# A nanobody against a Streptomycetaceae sporulation protein

The surface that this nanobody covered was mostly helical, with some loop residues and the start of the chain at its edges, and it mixed charged side chains with small and aliphatic ones. It belonged to a sporulation protein from Streptomycetaceae, possibly a single domain of it.

Target sequence: MKRGTAAYEAAQEAMAEILLERARNGDRPIQYGELSKLLEEQGHNVPAHSVEMDLLLADVSRQESPDRKKAMLSAMVVFKDPNKREPGAGFYRLAREEFARKGDNMTIWGKEMERLARDYRQG

Starting nanobody: QVQLQESGGGLVQAGGSLRLSCAASGRTSIIYAMGWFRQAPGKEREFVATIRWSDGNTYYTDSVKGRFTISRDNAKNTVYLQMNSLKPDDTAVYYCAASDVFTEHVPEEEAYAYWGQGTQVTVSS

Computed backbone of the complex, before any changes:
């Protein structure tokens, strides 16, 4: 699906709602494959290892933080591998280049998880 | 917004060379990759070459390897496509494209949010 199409916008809205719900509940980060499956169940074809997944994660974080001060929802999405249970390289590049986050990867991700709780947690 | 402007297209004989340029303006700090696609009459637009901003790595479609070279200038706002040993099959409109998202799927057209208007390259036999 292409950016700017109704199909892409619907998938972006669905992903945002999935990630917002998890952030509001204080749920654990979701794996790329789990997110892909939830989206597929709602009729959105977003393979876990795809350009669409990369684009949607960036756009969801941008959408929810227009001034780049709020938490990046893409911090909620991590690899399945227990030795690499963290977001992918795209998250860290977006964090550094657009959201002005500082530090090494683990510092950035740890602080972003704190921001998710500050900005979205209900209860 | 990022605006892209191509230049350098034209008519050239087979075996000749051309150098395309693409200047980026606007919010250029969000560019993660810039590259070139081309569309011949009656065909779908196809990937040609891209250069990634973070590491300078280049990627080429097989049909242009060894003949085309993508590069960028030191200011990071302009990319070039040096096209050598041109063939009639290279005749197309060449489009500059820019990605505002990091992805390893750089040959895919969907990775590119910003597009130039295109520049015509015609290779005569």
């Amino acid at each position: 699906m292409k950016r700017g199409t109704a199909a892409y916008e619907a998938a972006q809205e669905a992903m945002a709602e999935i990630l917002l719900e998890r952030a509001r509940n204080g749920d654990r980060p979701i794996q790329y494959g789990e997110l892909s499956k939830l989206l597929e169940e709602q009729g959105h074809n977003v393979p876990a290892h795809s350009v669409e997944m990369d684009l949607l994660l960036a756009d969801v974080s941008r959408q929810e933080s227009p001034d780049r001060k709020k938490a990046m929802l893409s911090a909620m999405v991590v690899f399945k591998d227990p030795n690499k249970r963290e977001p992918g390289a795209g998250f860290y590049r977006l964090a550094r280049e657009e959201f002005a986050r500082k530090g090494d990867n683990m510092t950035i991700w740890g602080k972003e998880m704190e921001r998710l709780a500050r900005d979205y947690r209900q209860g | 917004q990022v605006q892209l402007q191509e230049s350098g297209g034209g008519l050239v004989q087979a075996g000749g060379s051309l150098r395309l340029s693409c200047a980026a303006s606007g919010r250029t700090s969000i560019i993660y990759a810039m590259g070139w696609f081309r569309q011949a009459p009656g065909k779908e637009r196809e990937f040609v070459a891209t250069i990634r901003w973070s590491d300078g790595n280049t990627y080429y479609t097989d049909s242009v390897k060894g003949r085309f070279t993508i590069s960028r200038d030191n200011a990071k706002n302009t990319v070039y496509l040096q096209m050598n040993s041109l063939k009639p099959d290279d005749t197309a409109v060449y489009y500059c494209a820019a990605s505002d998202v990091f992805t390893e799927h750089v040959p895919e057209e969907e990775a590119y949010a910003y597009w130039g208007q295109g520049t015509q390259v015609t290779v005569s036999s």

However reasonable they seem, all structures and binding effects here were computed, not measured. Residues are numbered sequentially along each chain, without an antibody numbering scheme. In each round a script mutated the working design, meaning the best nanobody so far, and the variant was compared with it.

## CDR3 from target S50 to R3

Round 1 tried H105->T in CDR3, where the histidine had rested against target S50 and V51. Predicted binding was far weaker. The variant could not be placed reliably on the target, perhaps because a short, branched threonine could not cover the surface that the ring had.

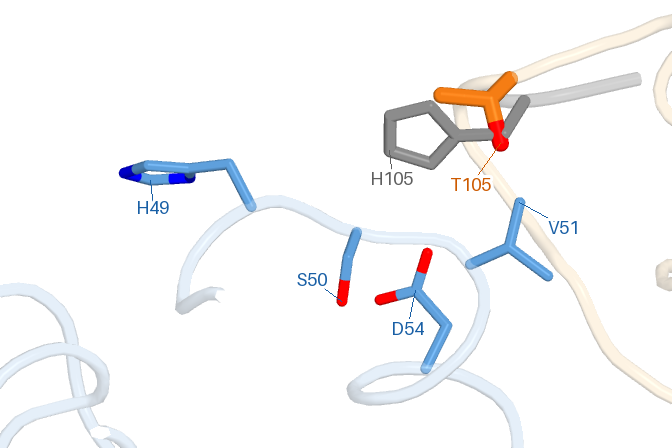
H105->T beside target H49, S50, V51 and D54, with the old side chain gray, the new one orange and target residues blue. The close-ups each come from a single predicted structure, whose polar contacts are dashed; the discussion ignores those that don't recur across predictions.

Round 2 combined T103->S / E109->D in CDR3. T103 had packed against target D54 and hydrogen-bonded to it, while E109 had no lasting contact. The pair was predicted to diminish binding sharply. Yet S103 kept both interactions, D109 remained free of the target, and binder H105 gained a hydrogen bond to the backbone of target S50. The contacts did not explain the loss.

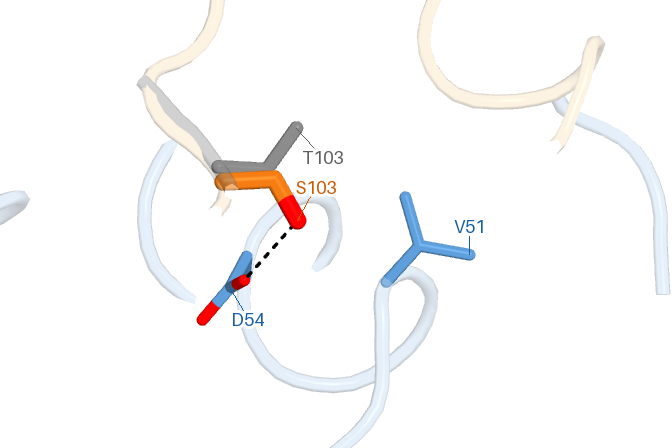
T103->S with target V51 and D54.

In round 3, T103->Y / H105->Q replaced both the threonine on target D54 and the histidine on target S50 and V51. Predicted binding fell steeply, and no dependable complex emerged. Tyrosine may have been too bulky, or glutamine a poor substitute for a ring, but the two effects could not be separated.

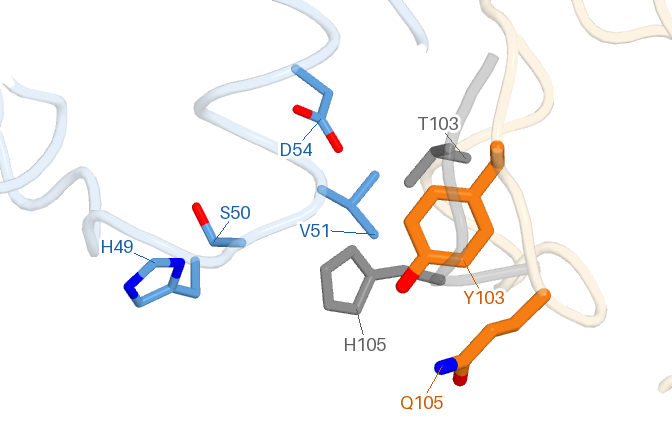
T103->Y / H105->Q among target H49, S50, V51 and D54.

Round 4 made A113->Y, enlarging a CDR3 alanine that had only grazed target R3. This was predicted to diminish binding. The tyrosine did lie against R3, but binder E108 lost its contact with target V51, suggesting that a change here could disturb another part of the loop.

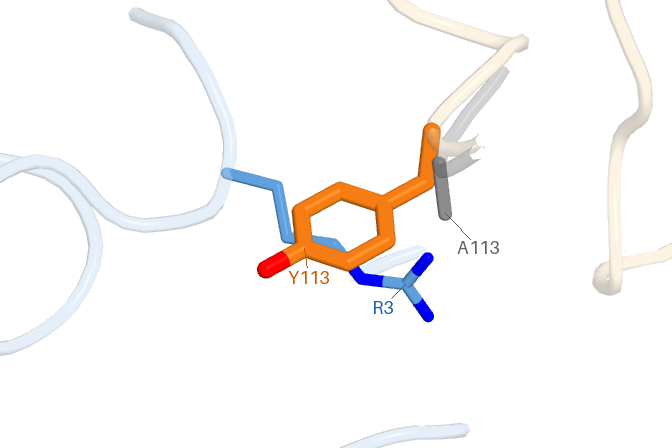
A113->Y next to target R3.

## CDR2 and the helix bearing target R93

Round 5 introduced S54->D in CDR2, where the serine had hydrogen-bonded to target R93. Predicted binding was stronger, and the variant became the working design. The aspartate packed against R93 and formed a salt bridge with it. Engaging the arginine more fully, with a complementary charge, probably accounted for the gain.

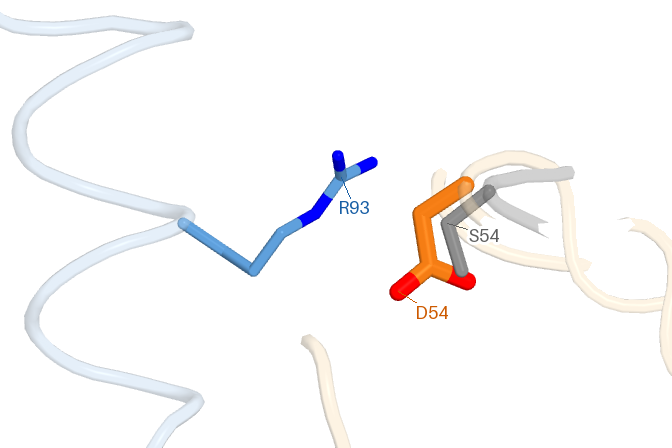
S54->D facing target R93.

Round 6 changed its neighbor with W53->R; the tryptophan had no persistent contact with the target. Predicted binding was about the same, and the mutation was not kept. The arginine found no steady partner either, which fitted the neutral result, although a hydrogen bond from binder Y32 to target E98 disappeared.

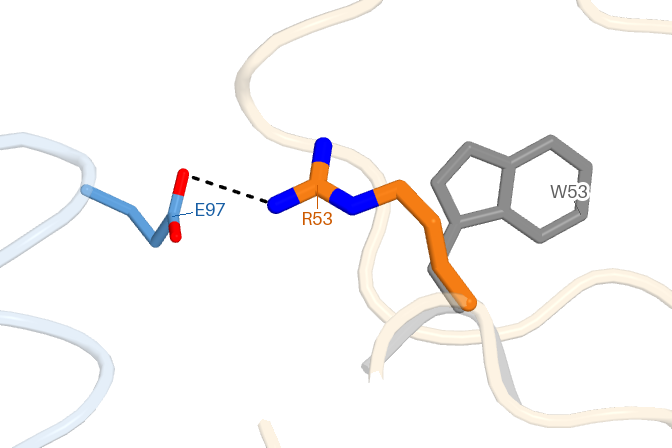
W53->R near target E97.

## CDR3 and CDR1 across the helical face

Round 7 paired D100->G / F102->Y in CDR3. D100 had formed salt bridges with target R3 and R62 and a backbone hydrogen bond to R62, while F102 had lain on target A89, G90 and R93. Binding was predicted to be much weaker, and the position of the nanobody became uncertain. Glycine removed the charge between the arginines and may have loosened the loop, though the added tyrosine hydroxyl could also have contributed.

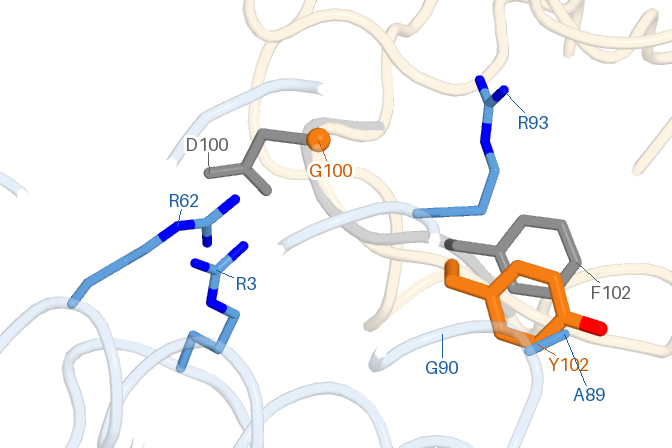
D100->G / F102->Y laid onto the earlier design's pose, with target R3, R62, A89, G90 and R93.

Round 8 tested Y32->H / V101->E. In CDR1, Y32 had packed against target R93 and E97 and hydrogen-bonded to E98; in CDR3, V101 had sat on target D54, L55 and A58. A large drop in binding was predicted, with no trustworthy arrangement of the chains. Glutamate seemed ill suited to a nonpolar patch bordered by an aspartate, and histidine might have fallen short of E98. Either could have been responsible.

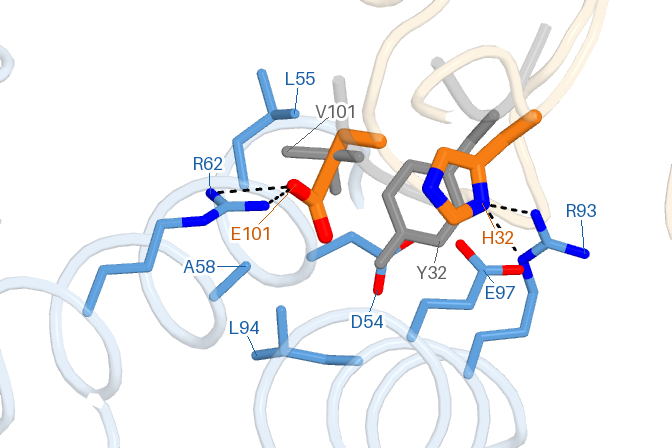
Y32->H / V101->E with target D54, L55, A58, R62, R93, L94 and E97.

In round 9, I30->H / V101->L altered a CDR1 isoleucine that had brushed target E98, along with the same valine on target D54, L55 and A58. Together they were predicted to diminish binding greatly. The variant had no well-defined placement. Leucine preserved the hydrophobic character but may have been the wrong shape, and the histidine's part was unknown.

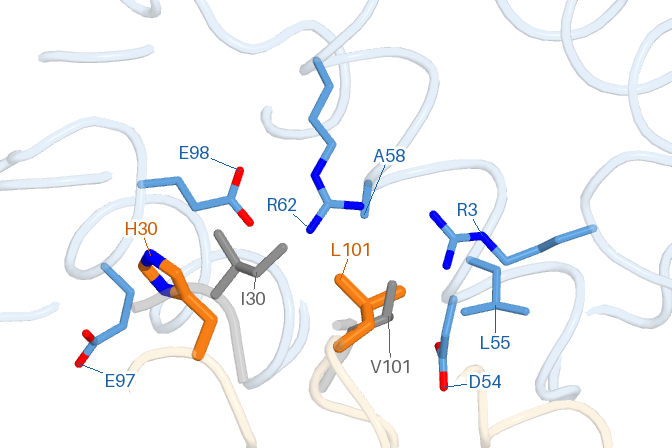
I30->H / V101->L with target R3, D54, L55, A58, R62, E97 and E98.

Round 10 tried Y32->R / V101->L, taking the tyrosine from target R93, E97 and E98 and the valine from its patch around target L55. Predicted binding was far weaker, again without a reliable complex. Every variant lacking V101 had fared badly, which hinted at a snug site, but each had also carried a CDR1 mutation.

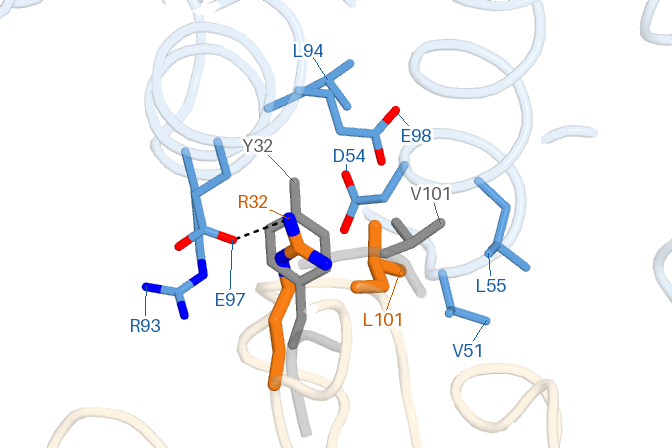
Y32->R / V101->L with target V51, D54, L55, R93, L94, E97 and E98.

Round 11 placed A113->P at the alanine that had lightly touched target R3. The prediction was a severe weakening of binding. Proline packed against R3, while binder Y32 lost its hydrogen bond to target E98. As with tyrosine, more contact at R3 came with a loss elsewhere, so the small alanine may have let CDR3 sit more favorably.

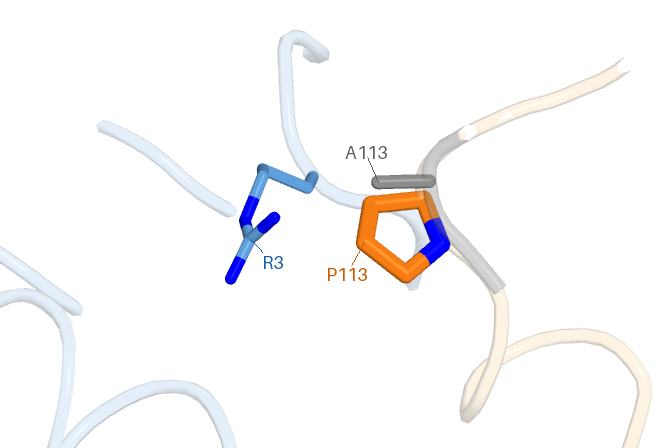
A113->P against target R3.

Round 12 joined I30->R / T103->N. The isoleucine had just reached target E98, and the threonine had been hydrogen-bonded to target D54. Predicted binding dropped a long way, and the model left the docking unresolved. Asparagine can also donate a hydrogen bond, but with a different reach and shape; this round alone could not assign the loss to either mutation.

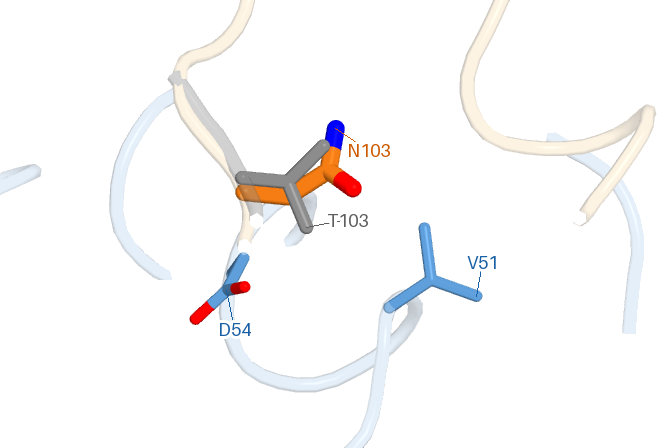
T103->N beside target V51 and D54.

## Around target R93 and D54

Round 13 made D54->W / F102->E. The binder's D54 had been salt-bridged to target R93, and F102 had covered target A89, G90 and R93. The pair was predicted to boost binding and was carried into the working design. W54 packed against target R93 and E97, while E102 touched G90 and R93 but no longer A89.

In effect, an aromatic ring and an acid had traded places around the arginine. Tryptophan offered a broad face, and glutamate may have kept a favorable charge nearby, although it showed no salt bridge. Neither mutation was tested alone, but the earlier salt bridge was evidently not essential.

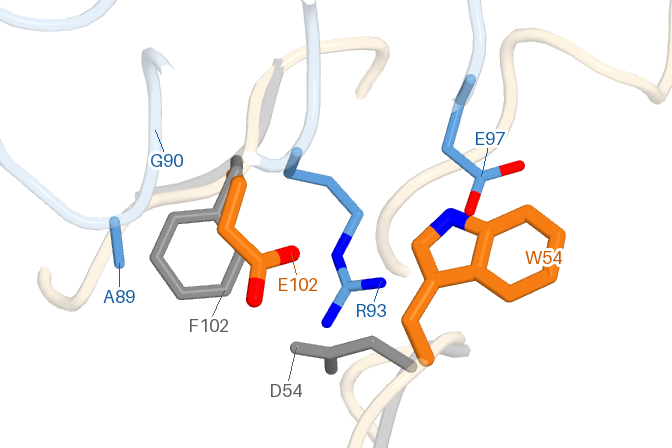
D54->W / F102->E around target A89, G90, R93 and E97.

Round 14 tried T103->E by itself, at the threonine that packed on and hydrogen-bonded to target D54. Predicted binding was much weaker, and no convincing bound position was found. A carboxylate would probably have been repelled by the aspartate. Since variants with serine, tyrosine and asparagine had also done poorly, threonine's shape may have mattered too, though those all carried second mutations.

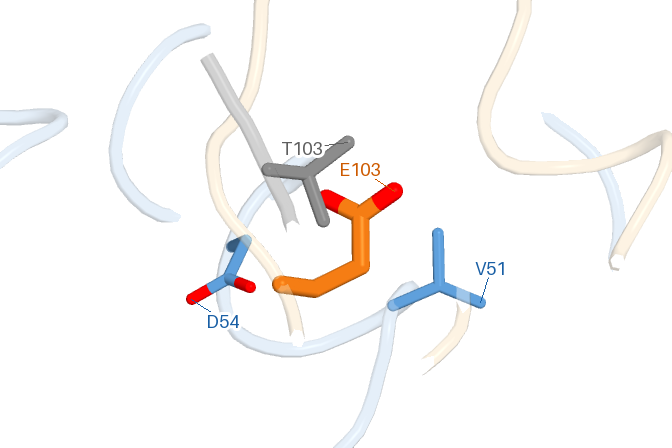
T103->E with target V51 and D54.

Round 15 isolated Y32->R, replacing the tyrosine that lay on target R93 and E97 and bonded to E98. It was predicted to diminish binding substantially. The arginine still touched R93, now bringing like charges together, and the hydrogen bond to E98 was gone. Binder W54 also lost contact with target E97, while binder E110 gained one with target K2. Repulsion and the lost tyrosine contacts were the likely causes, so this mutation might have sufficed to explain round 10.

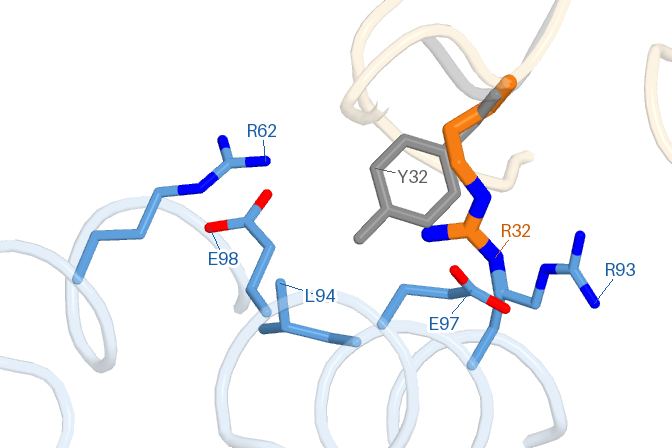
Y32->R among target R62, R93, L94, E97 and E98.

## The edges near target V51 and E98

Round 16 combined E109->G / A111->S in CDR3. E109 had no regular partner on the target, and A111 had only skimmed target V51 and L55. Predicted binding declined steeply, leaving no reliable placement. Such sparse contacts offered little explanation. Glycine may have made the loop too flexible, or serine may have been too polar for its surroundings.

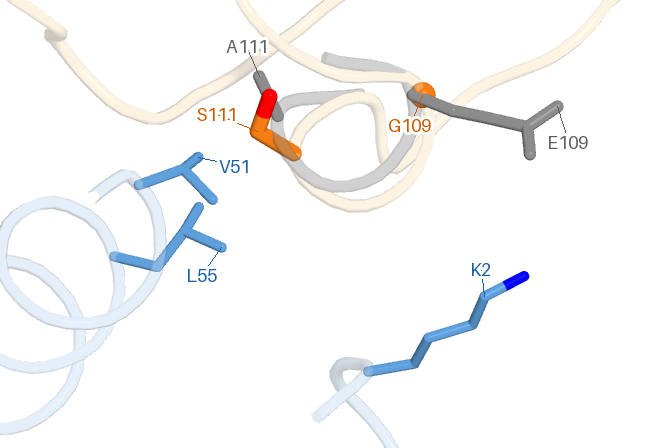
E109->G / A111->S laid onto the earlier design's pose, with target K2, V51 and L55.

Round 17 tested I30->F / H105->N, changing the isoleucine at the fringe of target E98 and the histidine that by then lay along target H49, S50 and V51. Much weaker binding was predicted, and the complex was again uncertain. The phenylalanine could not be excluded as a cause, but the result matched the other replacements of H105, all of which removed its ring.

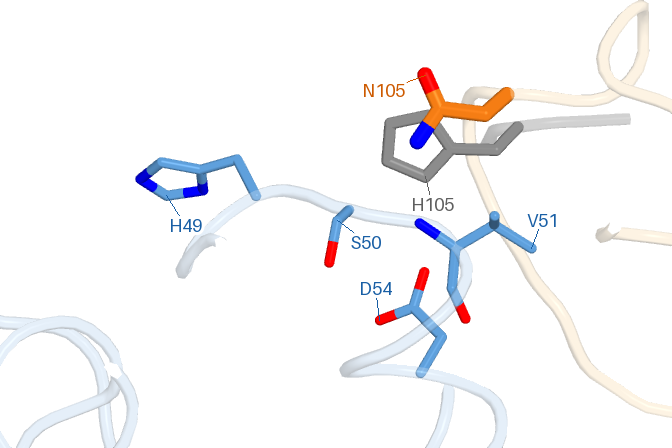
H105->N with target H49, S50, V51 and D54.

Round 18 brought together I30->R / W53->R. I30 had made only glancing contact with target E98, and W53 no sustained contact at all. Predicted binding was stronger, and both mutations entered the working design. R30 formed a salt bridge with E98, despite lying near the positive target R62 and R68. R53 still had no steady partner, and binder Y32 stopped packing against target E97.

The salt bridge was the likeliest source of the gain, since W53->R had been neutral alone, albeit in an earlier design. That also cast suspicion on T103->N in round 12.

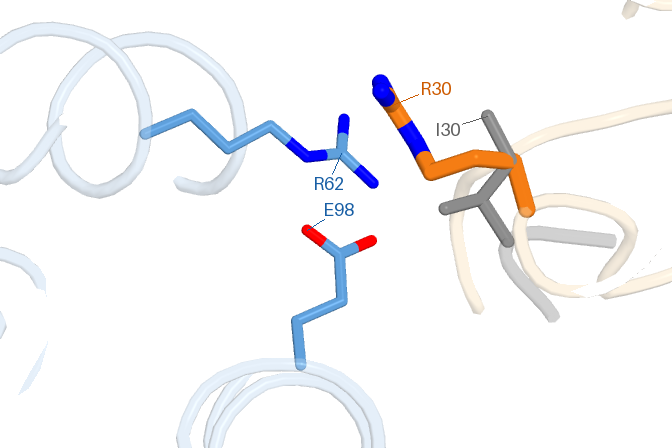
I30->R with target R62 and E98.

## The complete interface

The design from round 18 was the best overall, differing from the start by I30->R / W53->R / S54->W / F102->E. Its predicted binding was far stronger than that of the starting nanobody, and its interface was modelled with confidence.

Final nanobody: QVQLQESGGGLVQAGGSLRLSCAASGRTSRIYAMGWFRQAPGKEREFVATIRRWDGNTYYTDSVKGRFTISRDNAKNTVYLQMNSLKPDDTAVYYCAASDVETEHVPEEEAYAYWGQGTQVTVSS

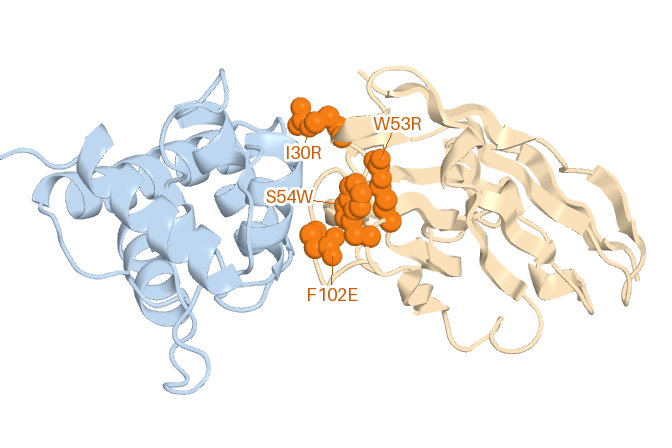
The whole final complex, with the target pale blue, the binder pale orange and side chains that differ from the start as orange spheres.

The predictions favored an intact CDR3 core: a small hydroxyl-bearing threonine at binder 103 for target D54, and a histidine at 105 along target S50 and V51. They also supported keeping acidic D100 between target R3 and R62 and compact, hydrophobic V101 on target L55, though these were only ever changed in pairs.

Around target R93, the favored arrangement was aromatic W54 with acidic E102 and Y32, whose hydroxyl could reach target E98. A long basic side chain at binder 30 appeared to suit E98 as well, while position 53 accepted either tryptophan or arginine.

The predictions disfavored an acid at binder 103, an arginine at 32 beside target R93, and tyrosine or proline in place of A113. They also advised caution with glycine in CDR3 and with changes at 109 and 111, where variants fared poorly even though those residues had little direct contact with the target.